Scientist: The target is an acyl-CoA thioesterase from Actinomycetes.

Target sequence: MEWIDTDAAGIYHNTTVVRFAEAAEAELMRRYDIPGYFPVAPRVRYEVEFEASIRFGEEVETRVELIRLGRSSMTFGFEVWRSTEDGKPDRRAARGSYVTVHVPDKETGGSAPWPAAWRAALDAAGAAGRAEPDGASAH

Starting minibinder: SVEEIREWLKKYNDKEPEDVELYEDEDGMYIVTFFGLIENVIVITKSFIFETEEEAEKFIEKVLKQ

Predicted starting complex, target first:
Amino acid sequence: MEWIDTDAAGIYHNTTVVRFAEAAEAELMRRYDIPGYFPVAPRVRYEVEFEASIRFGEEVETRVELIRLGRSSMTFGFEVWRSTEDGKPDRRAARGSYVTVHVPDKETGGSAPWPAAWRAALDAAGAAGRAEPDGASAH
Amino acid sequence: SVEEIREWLKKYNDKEPEDVELYEDEDGMYIVTFFGLIENVIVITKSFIFETEEEAEKFIEKVLKQ
């Protein structure tokens, strides 16, 4: 562990929460067969509420869900929980959301719609939000 | 405990119990992460941090051994 990831009291640095969230996000992408997602999906916004510290030796439970699939963006919601000595999650350490944007070529920048195959995979899995307002994009 | 993690896996793991990752972070610590799924749309994970790869591998063996 980097010294920057803990303070003098043995508490994980707040940025470690993001690492746990992104590990779960990676698993979402594997389950939906979306290889090559991370290199083209920069994080553009994080909103995080830190509610408790996570100490060395504590178990960490993370939950990540895709809560909005936009044309060129995705919004994820997450929670990070710590466990007591009995191994049950007993306190939420953090909660929040973050946004990724499709940037196919980082050298030139600029956003673009997600590949149609990726959108189809996410739609088929039911991951694109449970109450998606499809009618809002009228034809 | 190992038994509590096995119960967690029974509850949340929608794949074989071997849906687990072990990786070394930038600090030389070894992170074991077990993956599960809730209602097909929420990934839930349980992560553990070890100082050595041997400790991490033994932990995985204990959890997955019947």
């Amino acid at each position: 562990m980097e010294w920057i990831d803990t303070d003098a009291a043995g508490i994980y640095h707040n940025t470690t929460v993001v690492r746990f969230a992104e590990a779960a996000e990676a698993e979402l992408m594997r389950r939906y067969d979306i290889p090559g997602y991370f290199p083209v999906a920069p994080r553009v916004r994080y909103e995080v509420e830190f509610e408790a510290s996570i100490r060395f030796g504590e178990e960490v439970e993370t939950r990540v869900e895709l809560i909005r699939l936009g044309r060129s963006s995705m919004t994820f919601g997450f929670e990070v929980w710590r466990s007591t000595e009995d191994g049950k999650p007993d306190r939420r350490a953090a909660r929040g959301s973050y946004v990724t944007v499709h940037v196919p070529d980082k050298e030139t920048g600029g956003s673009a719609p997600w590949p149609a195959a990726w959108r189809a995979a996410l739609d088929a899995a039911g991951a694109a939000g449970r109450a998606e307002p499809d009618g809002a994009s009228a034809h | 405990s190992v038994e509590e993690i096995r119960e967690w896996l029974k509850k949340y793991n929608d794949k074989e119990p071997e849906d687990v990752e072990l990786y070394e972070d930038e600090d030389g610590m070894y992170i074991v992460t077990f993956f599960g799924l809730i209602e097909n749309v929420i990934v839930i994970t349980k992560s553990f941090i070890f100082e050595t790869e041997e400790e991490a591998e033994k932990f995985i063996e204990k959890v997955l051994k019947q």

Colleague: All structures and outcomes here are computed predictions, not laboratory measurements.

Scientist: What does F35Y+K46R do to the binder?

Colleague: It is expected to enhance affinity and becomes the running best. In the binder's third strand, K46 forms a salt bridge with target E61, while arginine also reaches E59 and touches P89. Its broad charged tip may suit this acidic pair. Position 35, in the second strand, lies against target E27 with either ring, though neither substitution is isolated.

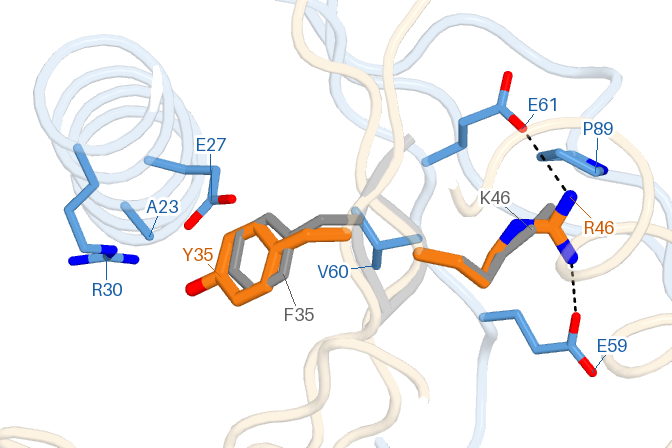
K46R and F35Y near target E27, E59, E61 and P89, with old side chains gray, new ones orange and target residues blue. Dashes in these pictures mark polar contacts in a single prediction; the discussion ignores those that don't recur across predictions.

Scientist: And E21Q+T45Y?

Colleague: That ranks far lower, and the binder cannot be placed reliably. Binder E21 has no lasting target contact in the running best, but T45 sits against target A24 and pairs its backbone with T62. Tyrosine may be too bulky there, although no dependable structure confirms it.

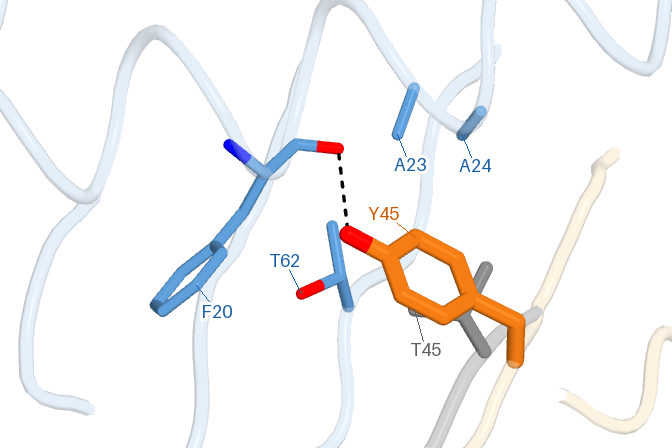
T45Y beside target F20, A23, A24 and T62.

Scientist: What about D19R, in a binder loop?

Colleague: It is predicted to be beneficial and is carried forward. The aspartate bridges to target R31 but sits near the like-charged E27. Arginine instead forms a salt bridge with E27 and rests against target R30, despite their shared charge. Binder E16 also gains a bridge to R30. Turning repulsion from E27 into attraction plausibly helps.

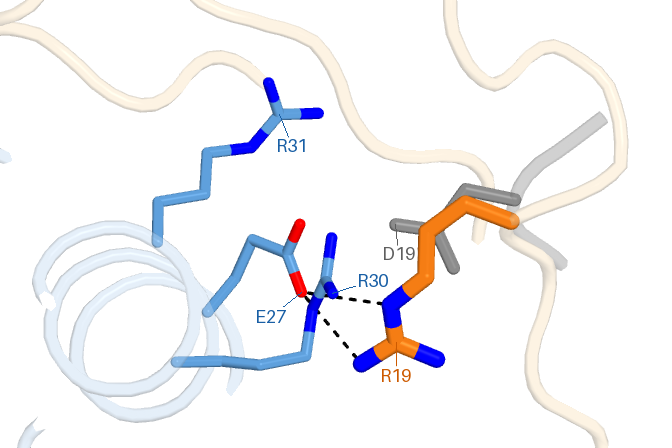
D19R among target E27, R30 and R31.

Scientist: How does Y23F+D27Y fare?

Colleague: It comes out ahead in the prediction, so both substitutions join the running best. Binder position 23, in the first strand, gains contact with target R19. In the following loop, D27 touches only target Y12, whereas tyrosine meets Y12 and F56 and hydrogen-bonds to the H13 backbone. A ring seems well suited to that aromatic patch, but either substitution could contribute.

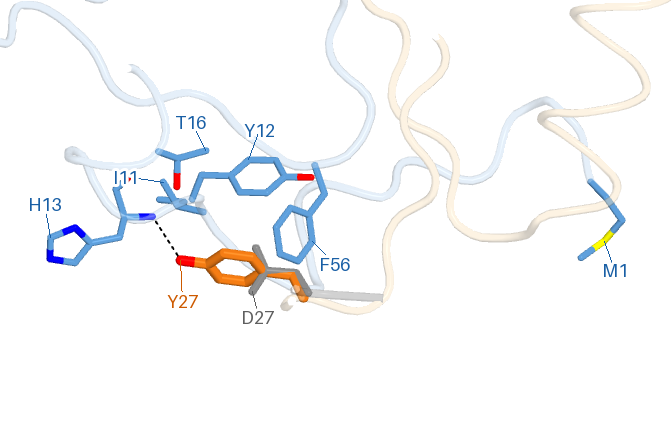
D27Y near target Y12, H13 and F56.

Scientist: Suppose the binder's loops take N13H+E39D.

Colleague: The pair ranks lower. Binder N13 only grazes target R31, and histidine keeps no lasting contact. Binder E39 loses its salt bridge to target R130, perhaps because aspartate is too short to reach.

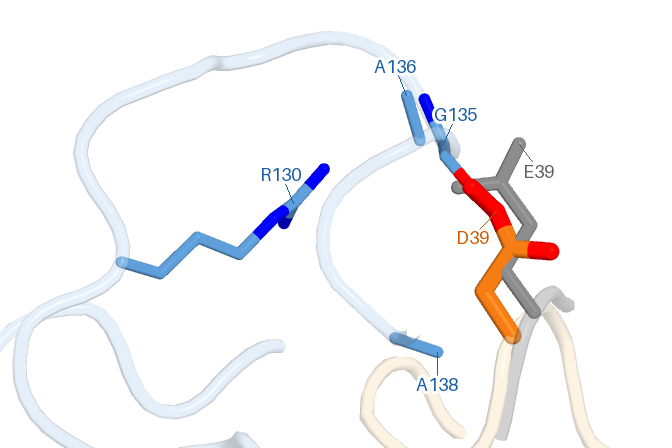
E39D near target R130.

Scientist: And L37D alone?

Colleague: It is expected to reduce affinity. Leucine in the binder's second strand lies against target R31, while aspartate hardly reaches it. An opposite charge might look attractive, but arginine also has a hydrocarbon stem, which leucine probably covers better. Binder R46 loses its bridge to target E61 as well.

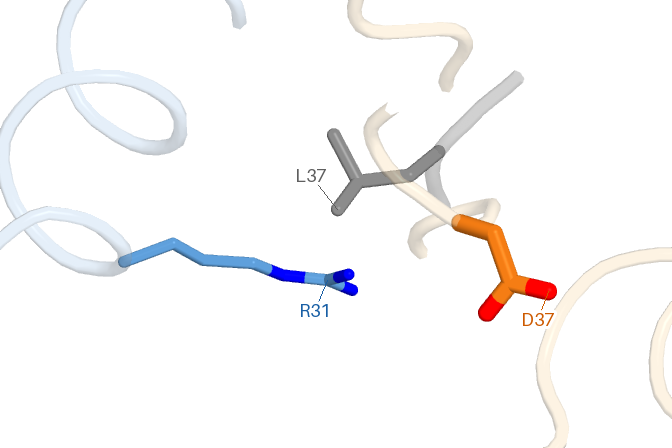
L37D beside target R31.

Scientist: What happens with N13Y+R46W?

Colleague: That is predicted to be severely damaging. Binder Y13 makes fuller contact with target R31. Tryptophan at 46 still touches target P89 and hydrogen-bonds to E59, but the salt bridges to E59 and E61 vanish, as does binder W8's hydrogen bond to E61. A bulky neutral ring seems a poor partner for these acids.

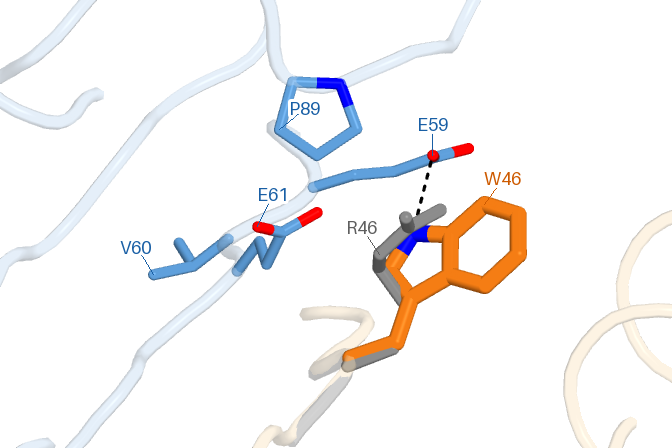
R46W near target E59, E61 and P89.

Scientist: How about S47M+I49L, in the binder's third strand?

Colleague: The variant falls far behind in the prediction. Methionine keeps serine's contact with target F20 and its backbone pairing with V60. Leucine keeps isoleucine's contacts with target Y12 and F56 but loses G57, and binder D25 lets go of target R19. Crowding at 47 or altered shape at 49 could matter, but the contacts hardly explain so large a drop.

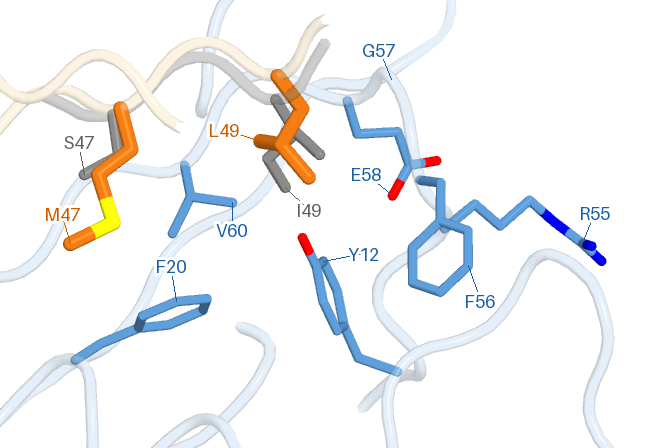
S47M and I49L near target Y12, F20, F56, G57 and V60.

Scientist: And R19S+D25N in the binder?

Colleague: A large loss of affinity is predicted. Serine gives up the arginine's bridge to target E27 and contact with R30, merely brushing R31. In the first strand, binder D25 hydrogen-bonds to target Y12 and bridges to target R19, whereas asparagine scarcely meets either. Removing both charges probably loosens separate parts of the interface.

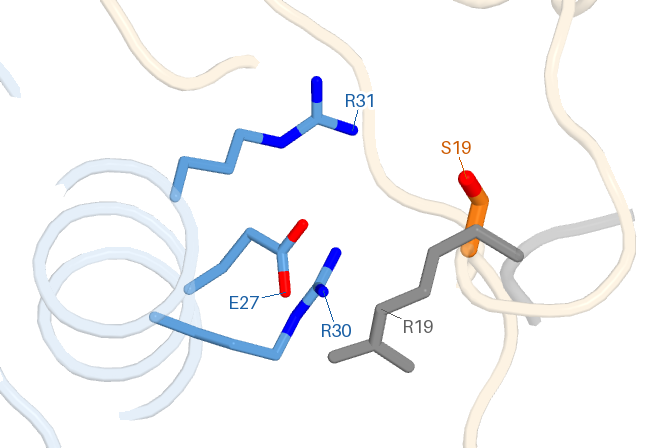
R19S near target E27, R30 and R31.

Scientist: Are conservative substitutions like I42L+R46K tolerated?

Colleague: This pair is predicted to be deleterious. Leucine in the binder's third strand keeps contact with target E65 and adds R63. Lysine, however, holds only target E61, giving up E59 and P89. That fits a preference for arginine, though leucine may share the cost.

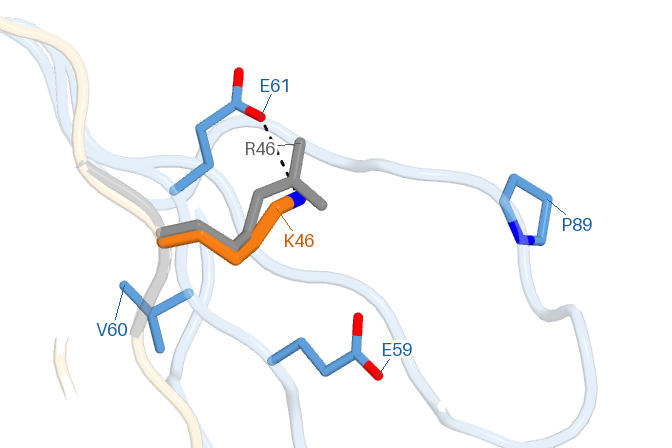
R46K near target E59, E61 and P89.

Scientist: What about I42A+V43D?

Colleague: It ranks below the running best. Alanine still touches target E65. Binder V43 nestles against target A24, E27 and L28, and of these aspartate retains only L28, though its backbone still pairs with V64. A negative charge is probably unwelcome in a largely nonpolar spot beside a glutamate.

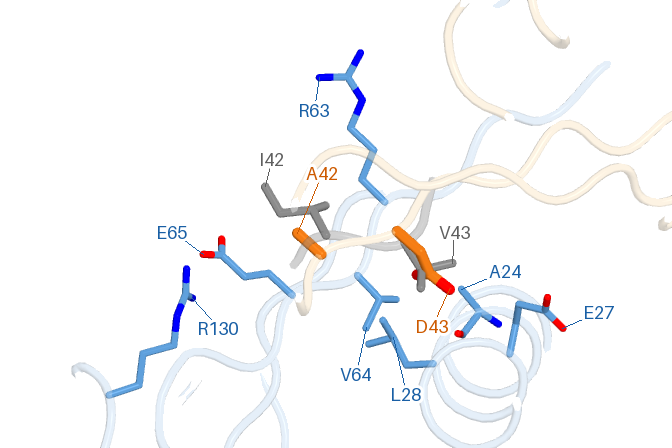
I42A and V43D near target A24, E27, L28, V64 and E65.

Scientist: And N13Y+E51A?

Colleague: Affinity is expected to fall. Binder position 13 only skims target R31 with either side chain, and loop position 51 makes no lasting contact before or after. Binder E16 loses its bridge to target R30, but the substituted residues' own contacts offer little explanation.

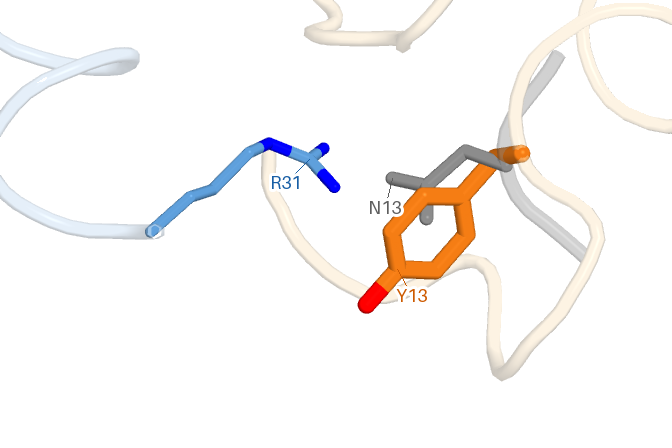
N13Y beside target R31.

Scientist: What if N13Y comes with R46K?

Colleague: That variant comes out behind in the prediction. Binder Y13 has no stable partner, and lysine again keeps target E61 without E59 or P89. The drop is smaller than with N13Y+R46W, which differs only at 46, suggesting that lysine serves this acidic site better than tryptophan.

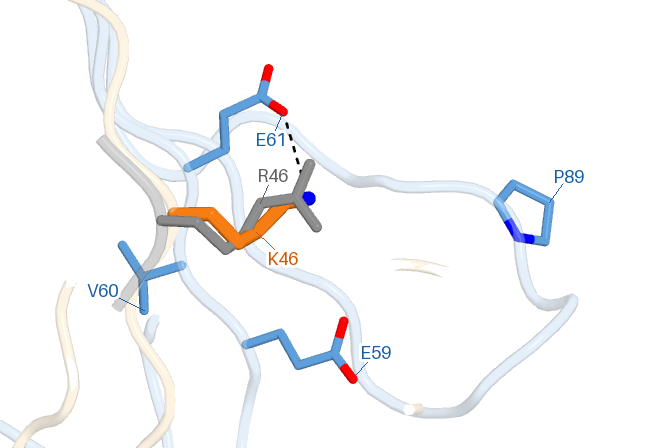
R46K beside target E59, E61 and P89.

Scientist: What does E26Q do by itself?

Colleague: It is predicted to be neutral, and the running best stays. This binder loop residue loses its salt bridge to target R19, and so does the neighbouring binder D25. Those bridges appear dispensable, perhaps because water competes well for surface charges.

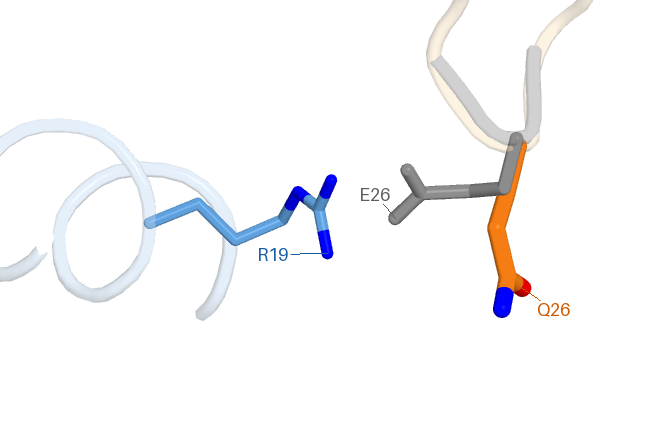
E26Q near target R19.

Scientist: And V43I+E51K?

Colleague: It ranks lower. Isoleucine keeps valine's contacts with target A24, E27 and L28 and the backbone pairing with V64, while binder position 51 still has no lasting partner. Binder R46 lies less closely against target E59 and E61. Extra bulk at 43 might shift the strand, but the cause is unclear.

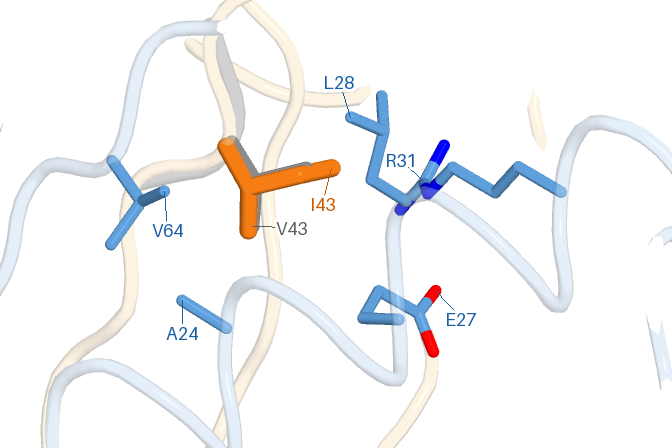
V43I among target A24, E27, L28 and V64.

Scientist: How does E16I+E26G do?

Colleague: It is predicted to be damaging. Isoleucine in the binder's loop removes both the bridge to target R30 and the like-charge approach to E27. Glycine drops the bridge to target R19. Since E26Q loses that bridge without apparent cost, the missing E16 bridge or glycine's flexibility is the likelier cause.

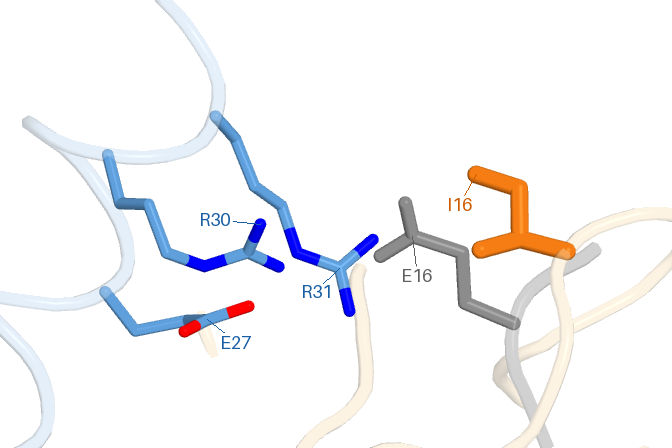
E16I near target E27, R30 and R31.

Scientist: Which design is best overall?

Colleague: The one carrying D19R+Y23F+D27Y+F35Y+K46R. It ranks far higher than the start, and its interface is confidently predicted.

Final sequence: SVEEIREWLKKYNDKEPERVELFEDEYGMYIVTFYGLIENVIVITRSFIFETEEEAEKFIEKVLKQ

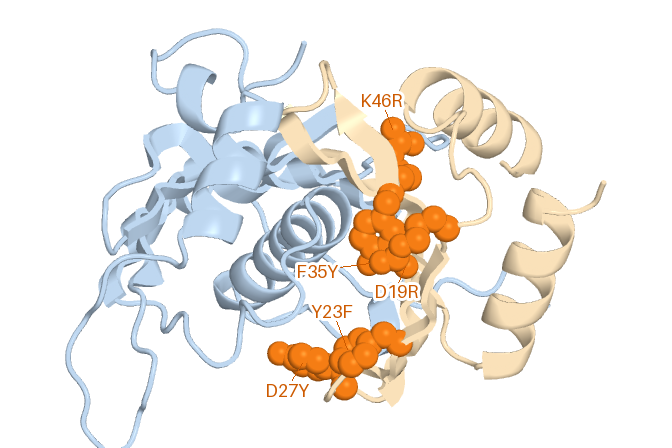
The final complex, with the target pale blue, the binder pale orange and side chains that differ from the start as orange spheres.

Scientist: So what does this target want from a binder?

Colleague: The predictions favor an edge strand whose backbone, at binder positions 43, 45 and 47, pairs with target V64, T62 and V60. The side chains there face a target helix and seem best kept compact: valine, threonine and serine.

Around that strand, they favor arginine at binder 46 for target E59 and E61, and arginine at binder 19 for target E27. Binder L37 offers a nonpolar surface to target R31, while binder Y27 and I49 cover target Y12 and F56. Glutamates at binder 16 and 39 may help by reaching target R30 and R130, whereas the charge at binder 26 looks optional.

They disfavor aspartate at binder 37 and probably 43, bulk at 45 or 47, and lysine or especially tryptophan at 46. Most of these preferences are inferred from paired substitutions, and whether any design really binds remains unknown.